Target, the Hfx-Cass5 domain-containing integron cassette protein from Shewanella: MEVIERVEILENNQLIVVLASGGDPSYQYIYREAAEVNWDNNLKAFKSPPPREWSHSDWFHHIIKVAKNCSINLSLNNETTWVNIPNNVKEQMLVCKNT

Starting binder, a 124-residue nanobody (VHH): QVQLVESGGGLVQTGDSLRLSCAASGRTSGVYTMGWFRQAPGKERELVAAIDLYFGRTYYADFAKGRFTISRDNAKNMLYLRMSSLKPEDTAVYYCAASRSPYSRLTESEYNYWGQGTQVTVSS

Here is the predicted structure of the unmutated complex.
Amino acid sequence: MEVIERVEILENNQLIVVLASGGDPSYQYIYREAAEVNWDNNLKAFKSPPPREWSHSDWFHHIIKVAKNCSINLSLNNETTWVNIPNNVKEQMLVCKNT
Amino acid sequence: QVQLVESGGGLVQTGDSLRLSCAASGRTSGVYTMGWFRQAPGKERELVAAIDLYFGRTYYADFAKGRFTISRDNAKNMLYLRMSSLKPEDTAVYYCAASRSPYSRLTESEYNYWGQGTQVTVSS
């Protein structure tokens, strides 16, 4: 179980999902399954590209799903911070896609 | 490696319908887009339609809108192109293509895998 510390849209419009644990070097191998998500070891985060056709919420759910396919179970909690995320986008990210 | 095999081409008359099929095999888990291209004699290969395999979003070239429908069957790893109201100018070799990039609007060079093509000939 990996706790999400922060969800942030960067100034360059990329989405990052920062892990409270700081992650593991093996998380770089997410690229094998992910559409265009990479592990950024400096940020300790999974990082999407800037939106093109997929929205930030689409990229968020893709990060959760592809991490799970790599046996990395990401979870939100009450301490998760949301930086530069509009309220409507946050609501979309919190909608469960797995049902 | 992903292998793509087209079928369903042939000779038809103006106004007919035709369904092309593309069977995908191999390591398909990293494929996020599939599309159909066509190439008429003496012309550059051009996009007909594409579909994002993750969300099912589609894109159509202007000449295809209203006449052609792209669809997929993920369980069978099949891509389809239903073409209706066919015209002589639709005569071409039709290619199935696949990409690791998750966008329905990709350039030709962004497609990683290609089939060998199937001929469609529309007589007047």

The site combines helical target residues (Arg32, Glu33, Asp58, Trp59, His61, His62, Lys65, Val66) with loop residues, including Ala34 to Glu36 and Arg52 to Trp54. It offers several acidic side chains around an aromatic patch. At the start, the binder's CDR1 lies against target Glu33 to Ala35, CDR2 meets Trp54 and the neighbouring helix, and CDR3 covers Glu36 and Arg52 to Trp54.

Numbering is sequential along each chain, with no antibody scheme. The structures are computed, and every verdict on binding is a prediction from a modelled interface score, not a measurement. Each trial edits the best binder so far, the incumbent.

## Trial 1: position 109

The edit p.Ser109Glu, in CDR3, gives a predicted loss. Binder Ser109 has no stable contact with the target, and the variant cannot be placed with confidence. Extra negative charge may be unwelcome near an acidic site, but no specific contact explains the result.

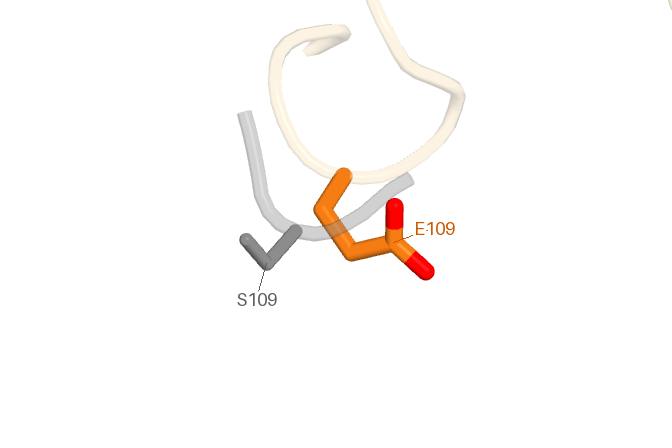
Close-up of p.Ser109Glu, with the old side chain gray and the new one orange; target residues, blue in these views, are too distant to appear here. Throughout, dashed lines are the polar contacts of just the one model drawn; the text goes by what most predictions agree on, which may be fewer bonds.

## Trial 2: positions 55 and 102

With p.Phe55Ile in CDR2 and p.Pro102Asp in CDR3, computed binding goes down sharply. Binder Phe55 rests against target Trp54 and Asp58. Pro102 nestles among target Ala35, Glu36, Trp54 and Trp59, and its backbone hydrogen-bonds to Trp54.

No reliable binding mode emerges for the variant. Isoleucine gives up an aromatic face, while aspartate brings charge into a largely nonpolar niche beside a glutamate. Either could be responsible.

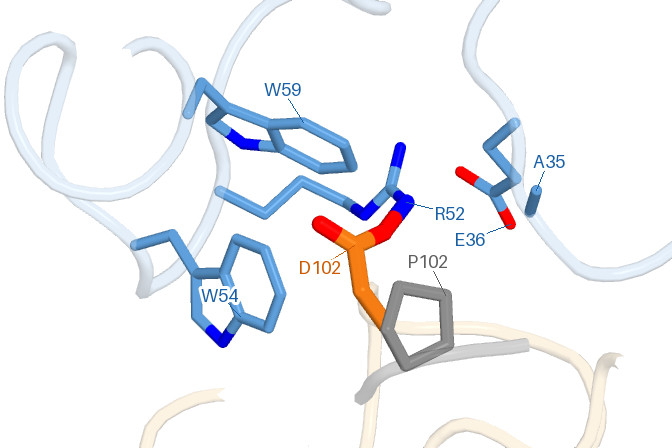
Close-up of p.Pro102Asp with target Ala35, Glu36, Arg52, Trp54 and Trp59.

## Trial 3: positions 57 and 101

The pair p.Arg57Ser (CDR2) and p.Ser101Gly (CDR3) is far inferior by the score. Binder Arg57 forms a salt bridge with target Asp58 and a hydrogen bond to the Glu53 backbone, whereas Ser101 only grazes Glu36.

The variant's placement is uncertain. Serine has neither arginine's reach nor its charge, and glycine may loosen CDR3, but the two effects cannot be separated.

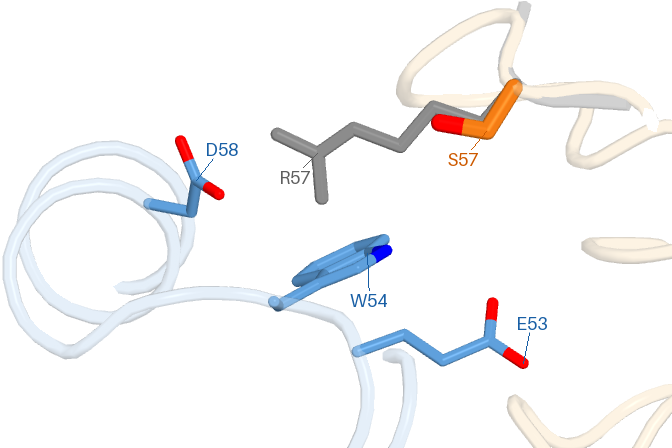
Close-up of p.Arg57Ser, laid onto the earlier design's pose, with target Glu53, Trp54 and Asp58.

## Trial 4: position 103

In CDR3, p.Tyr103Phe is predicted to diminish binding greatly. Binder Tyr103 lies against target Glu36, Arg52 and Glu53 and hydrogen-bonds to Glu36. Phenylalanine removes only the hydroxyl, yet the complex is no longer modelled convincingly. This suggests that the ring needs a polar tip in these charged surroundings.

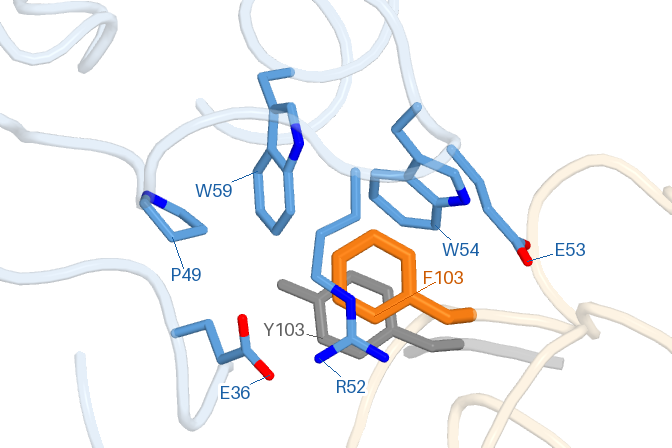
Close-up of p.Tyr103Phe with target Glu36, Pro49, Arg52, Glu53, Trp54 and Trp59.

## Trial 5: positions 101 and 109

Combining p.Ser101Arg and p.Ser109Glu, both in CDR3, yields a predicted gain. Where the binder's serine only brushed target Glu36, Arg101 forms a salt bridge with it, although it also comes near the like charge of target Arg52. Glu109 makes no lasting contact.

Since p.Ser109Glu alone loses ground in trial 1, the arginine is the likely source of the gain, with attraction apparently outweighing repulsion. Both edits pass into the new incumbent.

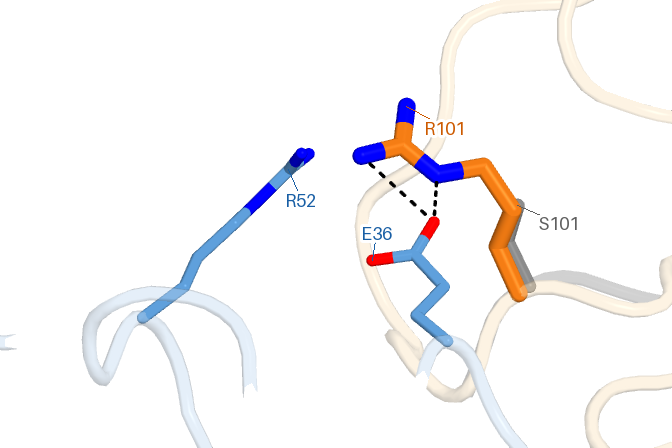
Close-up of p.Ser101Arg with target Glu36 and Arg52.

## Trial 6: position 100

The CDR3 edit p.Arg100Leu underperforms in silico by a wide margin. In the incumbent, binder Arg100 hydrogen-bonds to the backbone of target Tyr31 and Arg32. Leucine cannot donate those bonds and makes only glancing contact with Ala35.

Hydrogen bonds from binder Ser29 to target Glu33 and from binder Arg57 to the Glu53 backbone also disappear. New packing of binder Tyr103 on target Trp59 does not compensate. Arg100 may help to seat the wider interface.

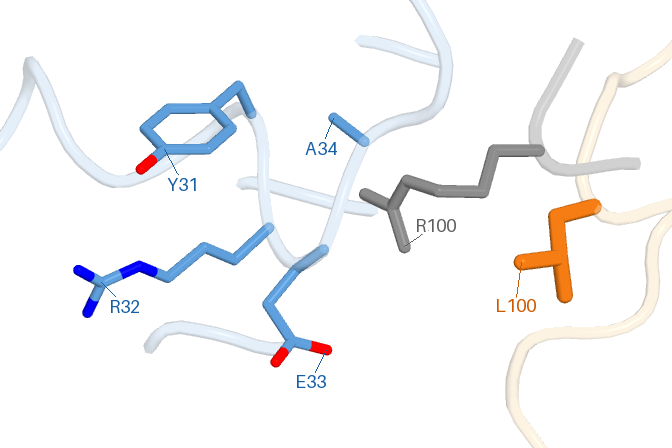
Close-up of p.Arg100Leu with target Tyr31, Arg32, Glu33 and Ala34.

## Trial 7: position 100 again

For p.Arg100Asp, the predicted loss is large. No trustworthy pose remains. Aspartate is short and cannot replace arginine as a donor to the target backbone at Tyr31 and Arg32, and its charge may clash with nearby Glu33. The missing donor is what it shares with leucine, and so is the simplest explanation for both.

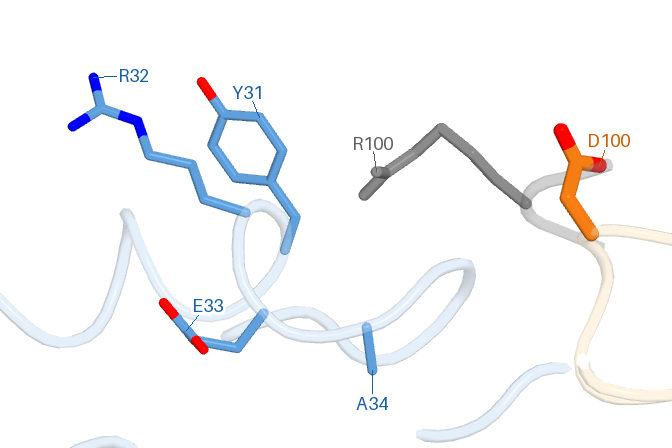
Close-up of p.Arg100Asp with target Tyr31, Arg32, Glu33 and Ala34.

## Trial 8: positions 32 and 57

Together, p.Tyr32Leu in CDR1 and p.Arg57Ser in CDR2 send computed binding steeply down. Binder Tyr32 hydrogen-bonds to the backbone of target Glu33 and covers Ala34, Ala35 and His62. Leucine lacks its ring and hydroxyl, while serine cannot keep Arg57's salt bridge to target Asp58.

The variant finds no dependable orientation. This echoes trial 3, but p.Arg57Ser again has a partner, so its share is unknown.

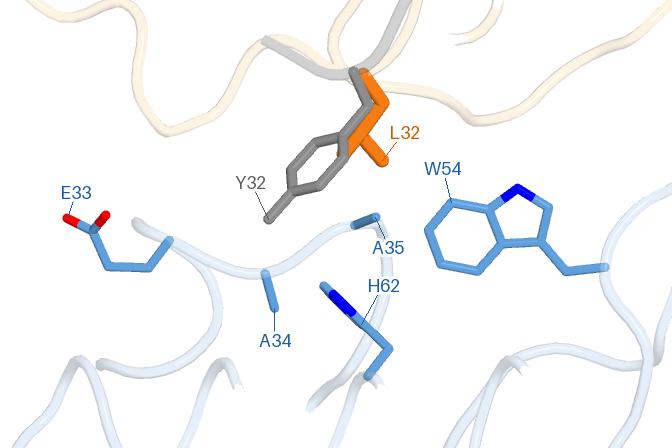
Close-up of p.Tyr32Leu, laid onto the earlier design's pose, with target Glu33, Ala34, Ala35, Trp54 and His62.

## Trial 9: positions 55 and 105

The variant with p.Phe55Tyr (CDR2) and p.Arg105Gly (CDR3) is much inferior by the score. Its docking is unresolved. Tyrosine adds a hydroxyl to a ring that sits against target Trp54 and Asp58, where there may be little room.

Binder Arg105 uses its backbone to hydrogen-bond with target Arg52 and Glu53. Glycine could in principle do the same, but it makes the loop more flexible and removes a positive charge. Neither edit can be singled out.

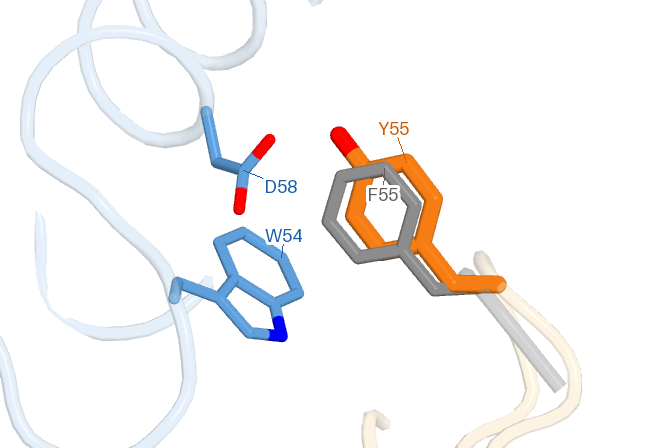
Close-up of p.Phe55Tyr, laid onto the earlier design's pose, with target Trp54 and Asp58.

## Trial 10: position 54

In CDR2, p.Tyr54Phe is predicted to boost binding. The binder's tyrosine contacts target Trp54 and Lys65, but the incumbent lacks the hydrogen bond to His62 that it makes in the starting model. Phenylalanine keeps both contacts and adds packing against His62.

Elsewhere, binder Tyr32 gains contact with target Glu33, and binder Arg57 loses its bond to the Glu53 backbone. Removing an apparently idle hydroxyl may let the ring settle closer to the helix. The edit is kept.

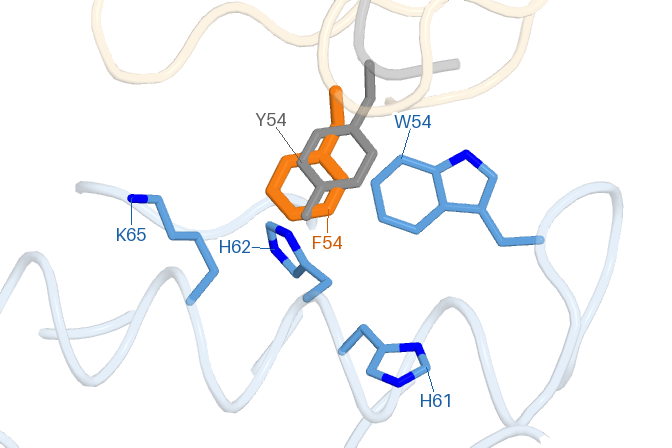
Close-up of p.Tyr54Phe with target Trp54, His61, His62 and Lys65.

## Trial 11: position 32

With p.Tyr32Ser in CDR1, computed binding goes down. The binder's tyrosine spans target Glu33, Ala34, Ala35 and His62 and bonds to the Glu33 backbone, whereas serine holds none of these contacts. A hydroxyl seems of little use without the ring to carry it there.

The disturbance spreads. Binder Ser29 loses its hydrogen bond to target Glu33, and binder Asp52 gives up both its bond and its packing with target Trp54, ending up near the like-charged Glu53.

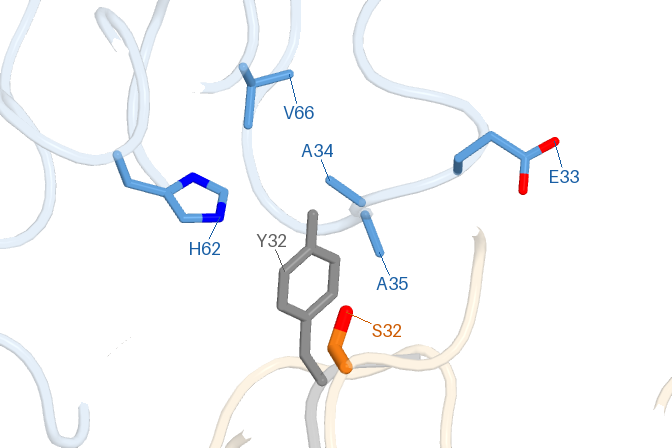
Close-up of p.Tyr32Ser with target Glu33, Ala34, Ala35, His62 and Val66.

## Trial 12: positions 32 and 103

Pairing p.Tyr32Arg (CDR1) with p.Tyr103Trp (CDR3) brings a large predicted loss. Both binder tyrosines combine packing with a hydrogen bond, to target Glu33 and Glu36 respectively, and without them the model settles on no credible arrangement. Arginine may cover the target's alanines poorly, and tryptophan is bulkier, with its donor in a different place. Their separate costs are unknown.

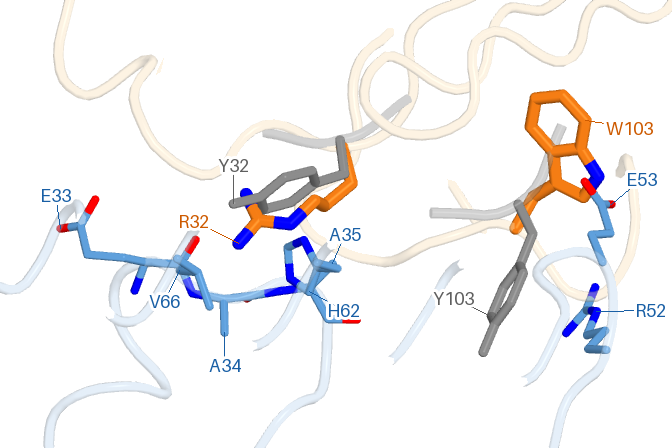
Close-up of p.Tyr32Arg and p.Tyr103Trp, laid onto the earlier design's pose, with target Glu33, Ala34, Ala35, Arg52, Glu53, His62 and Val66.

## Trial 13: position 104

The CDR3 edit p.Ser104Thr strongly outperforms the incumbent in silico. Threonine keeps both the backbone and the side-chain hydrogen bonds that serine makes to target Glu53. The new contact is next door, where binder Arg105 forms a salt bridge with that same glutamate.

Threonine's branched side chain restricts local motion, which may hold the loop in a shape that suits all these bonds. The edit is carried forward.

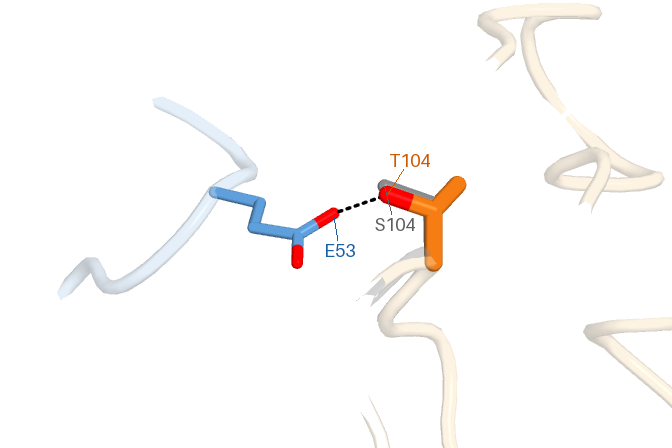
Close-up of p.Ser104Thr with target Glu53.

## Trial 14: position 29

In CDR1, p.Ser29Val is inferior by the score. Binder Ser29 hydrogen-bonds to target Glu33, while valine can only lean against it. Binder Tyr32 also loses its packing on Glu33, and the salt bridge from binder Arg105 to target Glu53 disappears. The glutamate appears better served by a polar partner than by added hydrophobic surface.

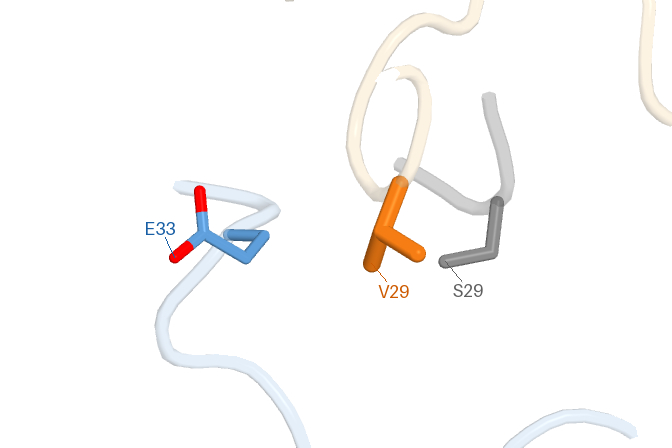
Close-up of p.Ser29Val with target Glu33.

## Trial 15: position 103

Computed binding falls with p.Tyr103His in CDR3. Histidine still lies against target Arg52 and Glu53, but loses both the packing and the hydrogen bond with Glu36. A salt bridge gained between binder Glu110 and target Arg52 does not offset this.

The smaller ring probably cannot reach far enough. Taken with the phenylalanine and tryptophan variants, this points to a need for tyrosine's particular length and hydroxyl position.

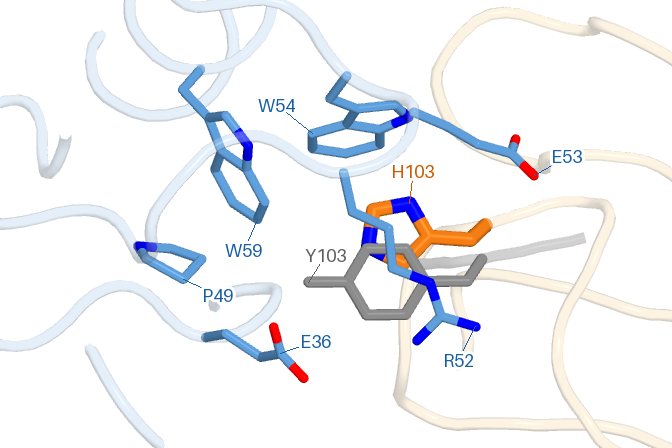
Close-up of p.Tyr103His with target Glu36, Pro49, Arg52, Glu53, Trp54 and Trp59.

## Trial 16: position 106

The edit p.Leu106Phe, in CDR3, is predicted to diminish binding substantially. Binder Leu106 only skims target Arg52, and phenylalanine has no persistent target contact, so local contacts explain little.

The losses appear in CDR1, all at target Glu33: the salt bridge from Arg27, the hydrogen bond from Ser29 and the packing from Tyr32. The larger ring may reshape CDR3 or tilt the binder.

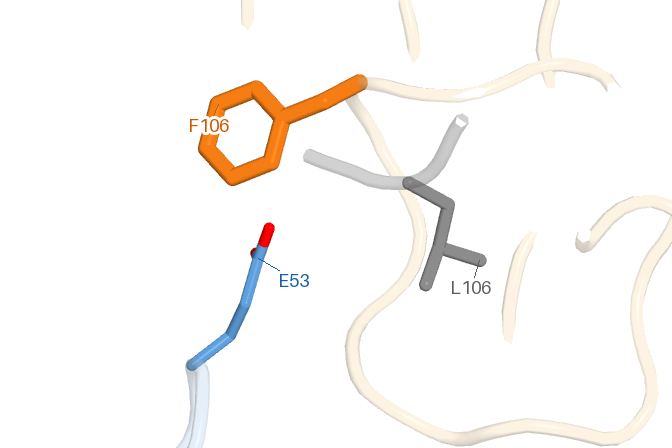
Close-up of p.Leu106Phe, with the old binder laid onto the new pose, beside target Glu53.

## Trial 17: positions 54 and 104

With p.Phe54Thr in CDR2 and p.Thr104Pro in CDR3, the design underperforms heavily in silico. Its position on the target is left in doubt. Threonine is probably too small to replace the binder's ring against target Trp54, His62 and Lys65. Proline has neither a hydroxyl nor a backbone NH to offer target Glu53. Either change could account for the drop.

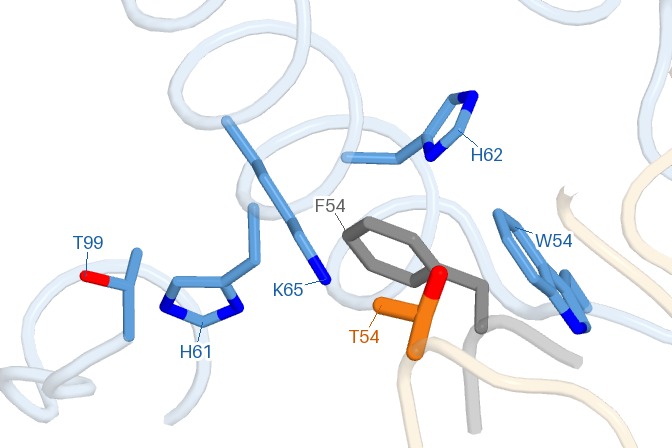
Close-up of p.Phe54Thr with target Trp54, His61, His62, Lys65 and Thr99.

## The resulting design

The overall best is the trial 13 design, carrying p.Tyr54Phe, p.Ser101Arg, p.Ser104Thr and p.Ser109Glu. It is far superior to the start by the score, and its predicted interface is confident.

Final binder: QVQLVESGGGLVQTGDSLRLSCAASGRTSGVYTMGWFRQAPGKERELVAAIDLFFGRTYYADFAKGRFTISRDNAKNMLYLRMSSLKPEDTAVYYCAASRRPYTRLTEEEYNYWGQGTQVTVSS

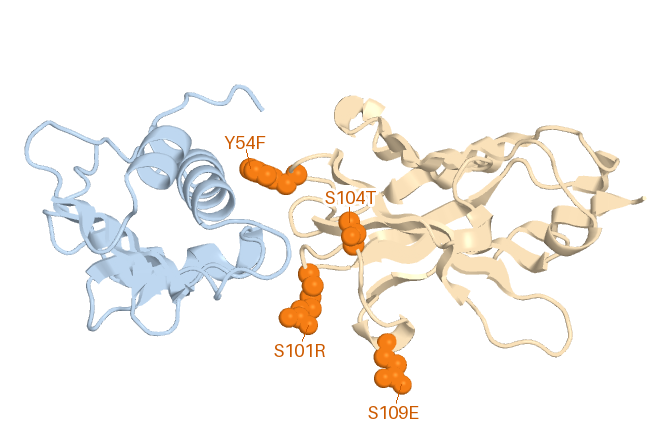
The whole final complex, with the target pale blue, the binder pale orange and side chains that differ from the start as orange spheres.

## What this target wants

The predictions favor positive charges and hydrogen-bond donors matched to the target's acidic residues. Binder Arg27 and Ser29 serve Glu33, Arg101 and Tyr103 serve Glu36, Thr104 and Arg105 serve Glu53, and Arg57 serves Asp58. Arg100 is also worth keeping, although its bonds to the target backbone are not among the final model's contacts.

Around target Trp54, the models favor nonpolar rings from binder Phe54, Phe55 and Pro102, plus a hydrogen bond from Asp52. Tyrosine is preferred at binder positions 32 and 103, where both ring and hydroxyl have work to do, while phenylalanine does better at 54. Support for keeping positions 55, 57, 102 and 105 rests on contacts and paired edits only, and Glu109 has no demonstrated benefit.

The predictions argue against swapping the donors at 29, 100 or 103 for nonpolar side chains, shrinking the tyrosines at 32 and 103, placing an acid at 100, or adding bulk at 106.